The target is a protein from Domibacillus that carries a type IV Mrr restriction endonuclease domain, and the sequence used here may be just one domain of it. The binding site spans a helix with both acidic and hydrophobic side chains, a neighboring strand and nearby loops.

Target sequence: MPISLDRLKVPDEFVLTQEEVIEAVTDYFIKHGWTVQIEAASGGHDLVADKQEWNAYIKCKGSRGKRQQEGMVYDNTQLRGNTGDQIEKLIRAQGEAENPSLFIMANPGLDRMKWVVSKLETGLDKLDIIRMWIYPDRTIKWDIPAHLLRIARKLGIEKN

Starting design, a 64-residue helical minibinder: MTVKKLEKEIKKIIKKYKSKGAKRFVKIAKGVLKQAKKKKDEKSVKKLVKNVNSVKILFKLFNR

Predicted starting complex, target first:
């Protein structure tokens, strides 16, 4: 159920739609030498990128829906549901991937979203799921499982 | 399709998006053009076509 920003105990620092997250992710990966494919899928769009025989499966969510009125954002229940959807789809991709691959969940880097994801960090690291945080100024911040850092950096992940 | 033909297509897309004031998609399309200028082989051209298609999809997502 969407909620007005006015009704949050602490308002979100900013708002991004799923489409804005997808655009920022696509810009980042193309800038760093990847080929990006965007496909329509249930619950949004699938992004698959490739570089040097590696794939990246990227699932993007926003902090509000495109059709919602401005000033309305996802409530905490919806954010948890969206996080669950991202993780489920990435686990499916892990089972289907035929090439060396990275698995990335991309979200707005706001405190409410980071709090939801922080409860899962140990599990996400064990599942080899990278967190990509998107900001309105196009700043990207990363949480990468330690054992993936070398290959991610070689492929242009964590570069500005 | 040749790299030269693909560069021509990307330049047309940049011109189209500039005329529509779509500054963010001009930026992304210029990134694809930069890739096209660096890469000359057939395998790279196929990948660049995919990037061009993705720019078009993004434009549609913001204009539907």
């Amino acid at each position: 159920m969407p909620i007005s920003l006015d009704r949050l105990k602490v308002p979100d620092e900013f708002v991004l739609t799923q489409e804005e997250v997808i655009e920022a992710v696509t810009d980042y990966f193309i800038k760093h030498g990847w080929t990006v494919q965007i496909e329509a899928a249930s619950g949004g769009h699938d992004l698959v990128a490739d570089k040097q025989e590696w794939n990246a499966y990227i699932k993007c969510k926003g902090s509000r829906g495109k059709r919602q009125q401005e000033g309305m954002v996802y409530d905490n229940t919806q954010l948890r549901g969206n996080t669950g959807d991202q993780i489920e789809k990435l686990i499916r991709a892990q089972g289907e991937a035929e090439n060396p691959s990275l698995f990335i969940m991309a979200n707005p880097g706001l405190d409410r979203m980071k709090w939801v994801v922080s409860k899962l960090e140990t599990g996400l690291d064990k599942l080899d799921i990278i967190r990509m945080w998107i900001y309105p100024d196009r700043t990207i911040k990363w949480d990468i499982p330690a054992h993936l850092l070398r290959i991610a950096r070689k492929l242009g992940i964590e570069k500005n | 399709m040749t790299v030269k033909k693909l560069e021509k297509e990307i330049k047309k897309i940049i011109k189209k998006y500039k005329s529509k004031g779509a500054k963010r998609f001009v930026k992304i399309a210029k990134g694809v053009l930069k890739q096209a200028k660096k890469k000359k082989d057939e395998k790279s051209v196929k990948k660049l076509v995919k990037n061009v298609n993705s720019v078009k999809i993004l434009f549609k997502l913001f204009n539907r």

The binder's second and third helices face the target's helix, from Glu19 to Lys31, and its strand around Val36. Every structure and every effect on binding described here comes from computation, with no experimental measurement behind it.

The first trial is Ser54→Trp, in the binder's third helix. The serine hydrogen-bonds to the backbone of target Val36 and rests against Ile38. The substitution is disfavored by the calculation, and no reliable binding pose emerges. Tryptophan is probably too large for a spot so close to the target's backbone.

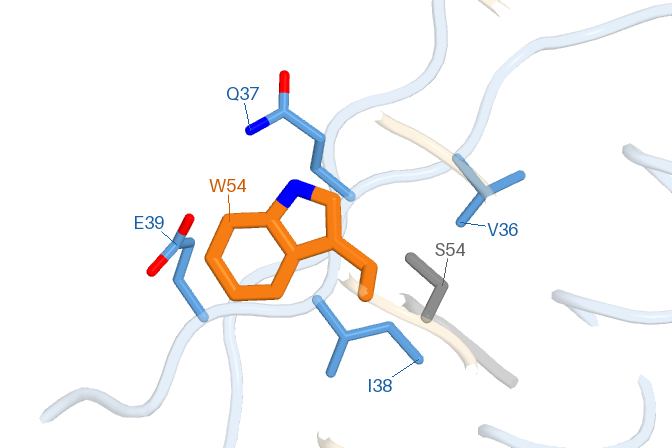
Ser54→Trp laid onto the earlier pose near Val36 and Ile38, with the old side chain gray, the new one orange and target residues blue. The close-ups each come from a single predicted structure, whose polar contacts are dashed; the text goes by what most predictions agree on, which may be fewer bonds.

Next comes Asn51→Gly. This binder asparagine touches target Ile30 and Thr35 and hydrogen-bonds to the backbone of Trp34 and Val36. The variant is a poorer predicted binder, with an uncertain placement. Glycine has no side chain to make those bonds, and it also tends to destabilize helices.

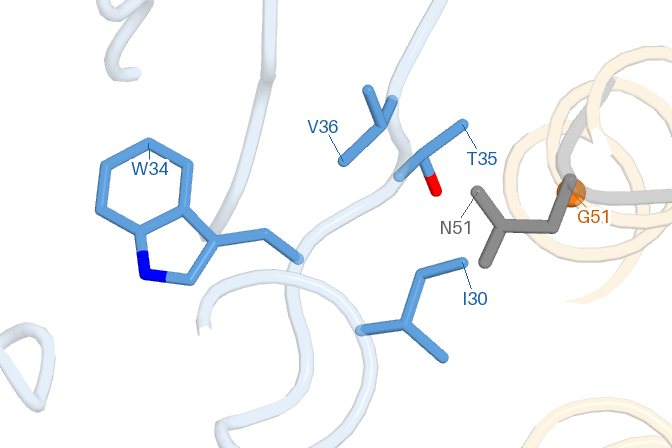
Asn51→Gly laid onto the earlier pose, beside target Ile30, Trp34, Thr35 and Val36.

Asn51→Ile puts a hydrophobic side chain in place of the same amide. This is predicted to weaken binding, again without a dependable pose. Isoleucine supplies bulk but cannot hydrogen-bond through its side chain, so the two results together suggest that the amide's bonds to the target backbone matter.

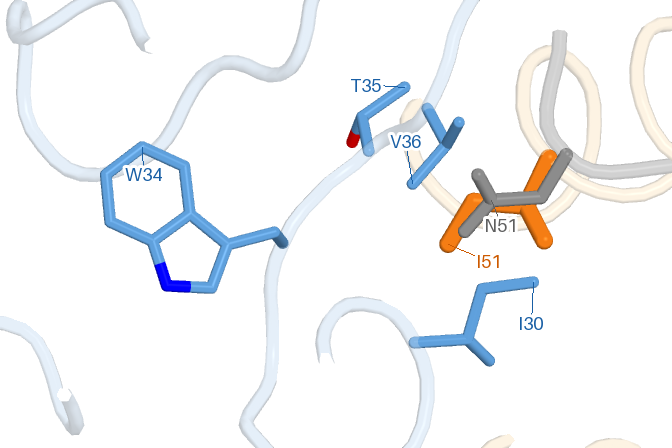
Asn51→Ile with target Ile30, Trp34, Thr35 and Val36.

Leu61→Asp alters the far end of the third helix, where the leucine lies against target His45 and its backbone hydrogen-bonds to Lys66. The calculation disfavors it and cannot settle on a binding mode. Losing a hydrophobic contact may contribute, as may adding a negative charge near target Glu19.

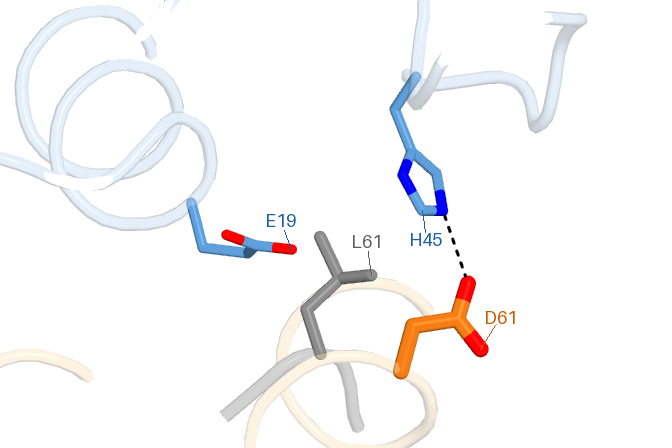
Leu61→Asp with target Glu19 and His45.

Ser54→Phe returns to the serine that bonds to target Val36. The result is a poorer predicted binder whose position is unresolved. Like tryptophan, phenylalanine presumably crowds the strand while giving up the hydroxyl.

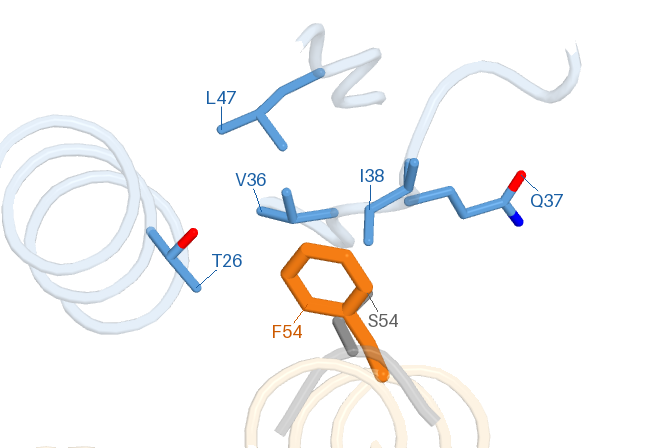
Ser54→Phe among target Thr26, Val36, Gln37, Ile38 and Leu47.

Lys46→Arg changes a third-helix residue that has no consistent contact with the target. It is favored by the calculation, and this variant becomes the current lead. The arginine makes no lasting contact either. Elsewhere, binder Arg24 now leans on target Arg138, and binder Lys27 no longer sits near that same positive charge. Any benefit seems indirect, and the contacts do not clearly explain it.

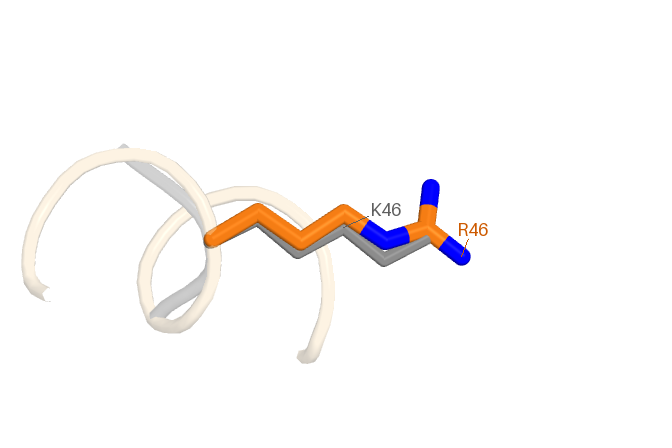
Lys46→Arg, with no target residue close enough to be drawn.

With Arg46 in place, the next trial is Arg24→Met in the second helix. The binder's arginine touches target Glu23 and Arg138, despite sharing the latter's charge. Predicted binding weakens sharply, and no trustworthy pose remains. Methionine removes a possible repulsion, but the positive charge may be worth more beside the target's acidic Glu23 and Asp27.

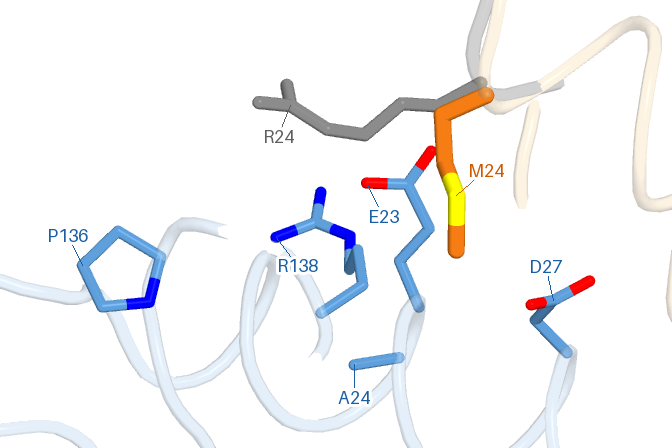
Arg24→Met near target Glu23, Asp27 and Arg138.

Arg64→Asn edits the binder's last residue, which forms a salt bridge with target Glu19 and a backbone hydrogen bond with the like-charged Lys66. The substitution is disfavored by the calculation, leaving the complex ill-defined. A shorter, neutral side chain may be less suited to this acidic end of the target's helix.

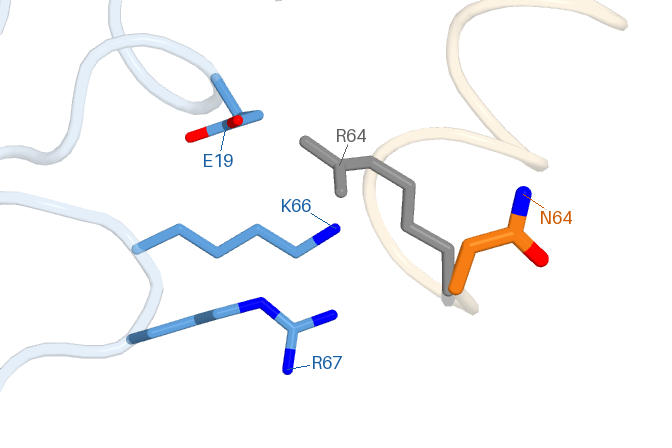
Arg64→Asn with target Glu19, Lys66 and Arg67.

Leu61→Phe places an aromatic ring where the leucine meets target His45. This variant is a much poorer predicted binder and cannot be placed with any certainty. With aspartate also disfavored, the position may need leucine's shape as well as its hydrophobic character.

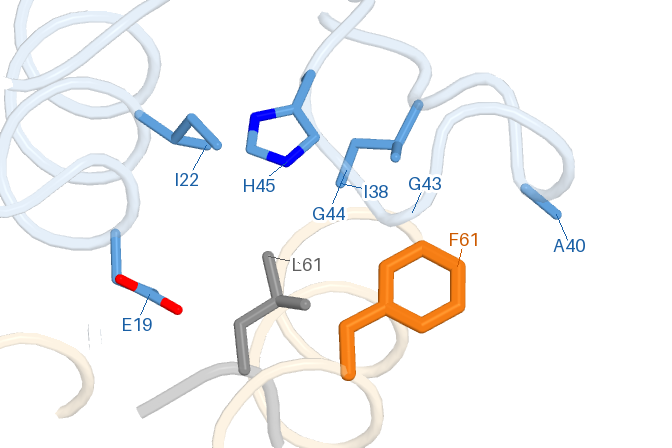
Leu61→Phe near target Ile22, Ile38, Ala40 and His45.

In the current lead, binder Ser54 hydrogen-bonds to the backbone of both target Val36 and Ile38, and the next trial is Ser54→Tyr. It is predicted to weaken binding greatly, with no convincing pose. Tyrosine has a hydroxyl, but carries it at the far end of a large ring. All three aromatic replacements point to a lack of room here.

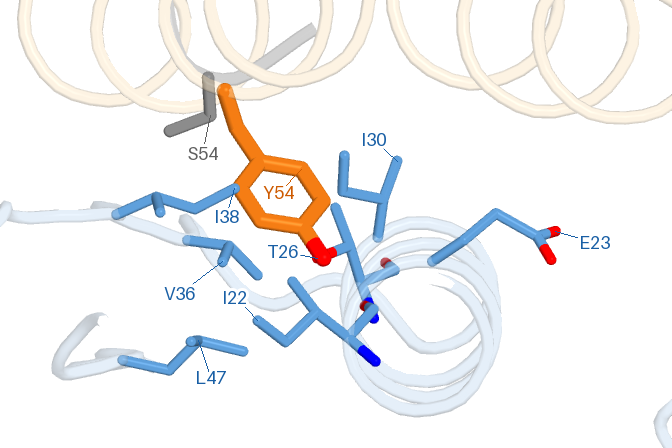
Ser54→Tyr laid onto the earlier pose, among target Thr26, Ile30, Val36 and Ile38.

Lys50→Phe replaces a binder lysine that stretches across target Thr35 and Gln37. The calculation strongly disfavors it and yields no clear binding arrangement. A flexible, charged side chain plausibly suits this polar face of the strand better than a rigid hydrophobic ring.

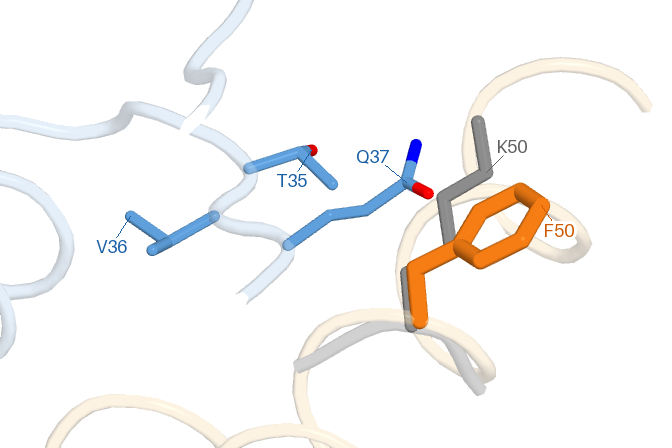
Lys50→Phe beside target Thr35, Val36 and Gln37.

Ile28→Met is in the second helix, where the isoleucine touches target Glu23 and Asp27. The variant is a far better predicted binder and takes over as the current lead, keeping Arg46. The pose shifts, and methionine lies against target Asp27, Ile30 and Lys31. Its longer, unbranched chain probably reaches nonpolar surface that isoleucine could not.

The shift changes other contacts too. Binder Lys47 gains a hydrogen bond to the backbone of target Gly33, and binder Phe62 meets Ile22. Meanwhile the binder's Arg24, Lys27 and Val32 lose their respective contacts with target Glu23, Asp27 and Ile30. Giving up the Lys27 salt bridge is evidently affordable in this model.

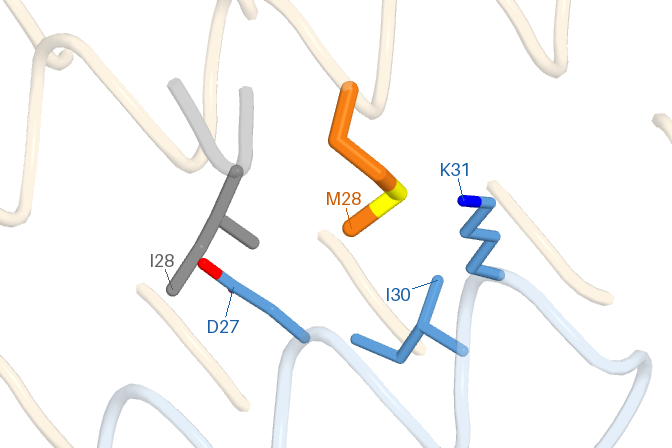
Ile28→Met with target Asp27, Ile30 and Lys31, the old binder laid onto the new pose.

Leu61→Met is tried in this new pose, where the leucine only grazes target Ile38 and Ala40. Predicted binding falls steeply. The methionine reaches target Gly43, but the contacts alone do not account for so large a loss. Since acidic, aromatic and flexible replacements all fare worse, leucine may help hold this end of the helix in shape.

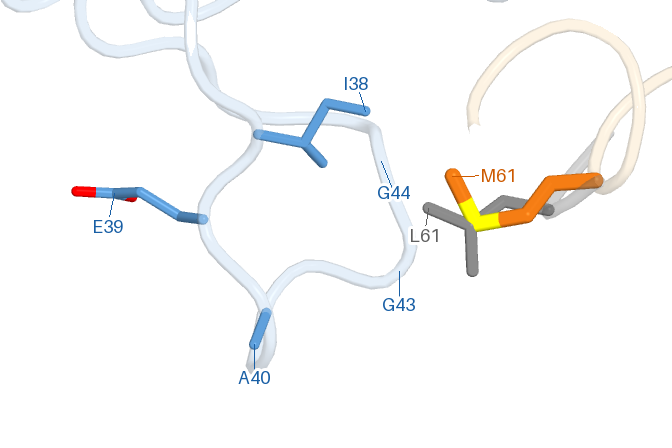
Leu61→Met near target Ile38, Ala40 and Gly43.

Lys50→Ile revisits the binder lysine, which now touches only target Thr35. This substitution is heavily disfavored by the calculation. Isoleucine keeps the Thr35 contact, and binder Lys47 adds another, so lost contact is not the explanation. As with phenylalanine, the cost may lie in replacing a flexible, charged side chain with a stiffer hydrophobic one.

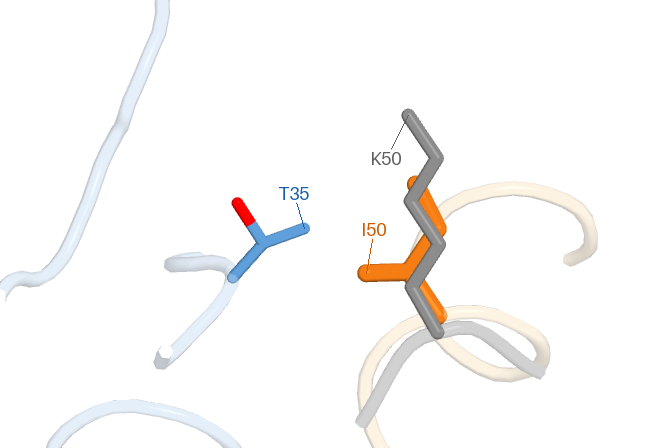
Lys50→Ile beside target Thr35.

Lys43→Glu reverses the charge of a binder residue that paired with target Glu53 in the starting design but has no stable partner in the current lead. Predicted binding is essentially unchanged, and the lead keeps its lysine. Glutamate also stays clear of the target, which likely explains why the charge matters so little.

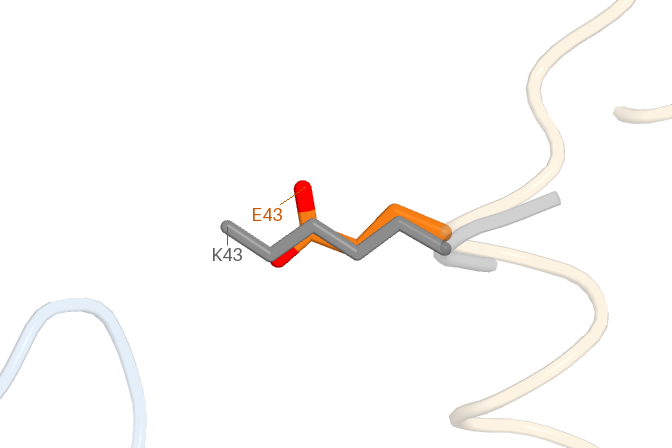
Lys43→Glu, with no target residue close enough to be drawn.

Arg64→Ser changes the terminal arginine, which in the current lead makes no persistent target contact. The variant is a much poorer predicted binder. Serine hydrogen-bonds to target Lys66 through both backbone and side chain, and the pose shifts. Binder Ser54, Leu58 and Leu61 gain contacts with target Ile38, Glu23 and His45, respectively, while binder Arg24, Met28 and Phe62 lose theirs with Arg138, Lys31 and Ile22. A lost salt bridge cannot explain both substitutions at position 64, though both remove a positive charge that may help orient the binder from a distance.

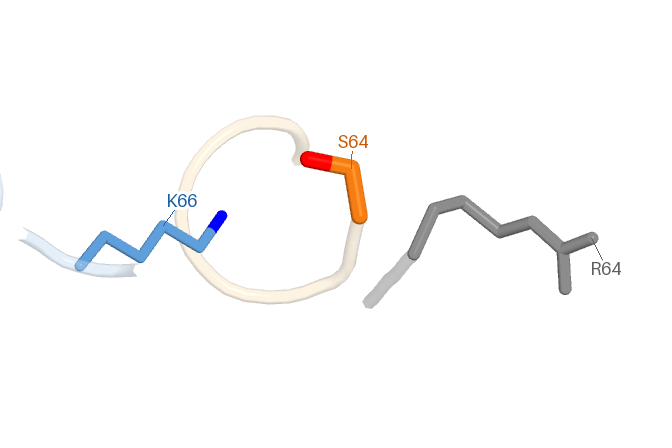
Arg64→Ser with target Lys66, the old binder laid onto the new pose.

The best design overall is Ile28→Met/Lys46→Arg. It is a far better predicted binder than the starting design, and its interface is modelled with confidence.

Final sequence: MTVKKLEKEIKKIIKKYKSKGAKRFVKMAKGVLKQAKKKKDEKSVRKLVKNVNSVKILFKLFNR

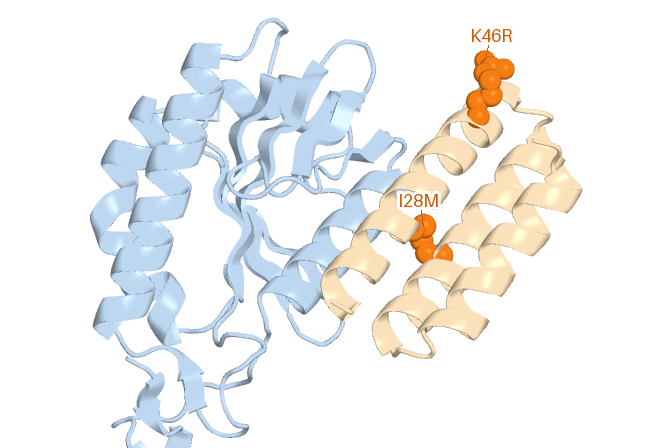
The whole final complex, with the target pale blue, the binder pale orange and the substituted side chains, Met28 and Arg46, as orange spheres.

Against this target, the predictions favor a binder that combines hydrogen bonds to the strand's backbone with hydrophobic contact along the helix. Binder Asn51 and Ser54 supply the compact polar side chains for the backbone of target Trp34 and Val36. Binder Met28 provides a long, flexible nonpolar chain beside target Ile30 and Lys31. The binder's Ile57, Leu58, Phe59 and Phe62 together cover target Glu19, Ile22, Glu23 and Ile38, although none of the four was varied.

Around that core, the calculations prefer arginine at binder positions 24, 46 and 64, lysine at 50 and leucine at 61, while position 43 accepts either charge. They argue against aromatic rings at 54, losing the amide at 51, hydrophobic replacements at 24 or 50, short neutral residues at 64, and aspartate, phenylalanine or methionine at 61.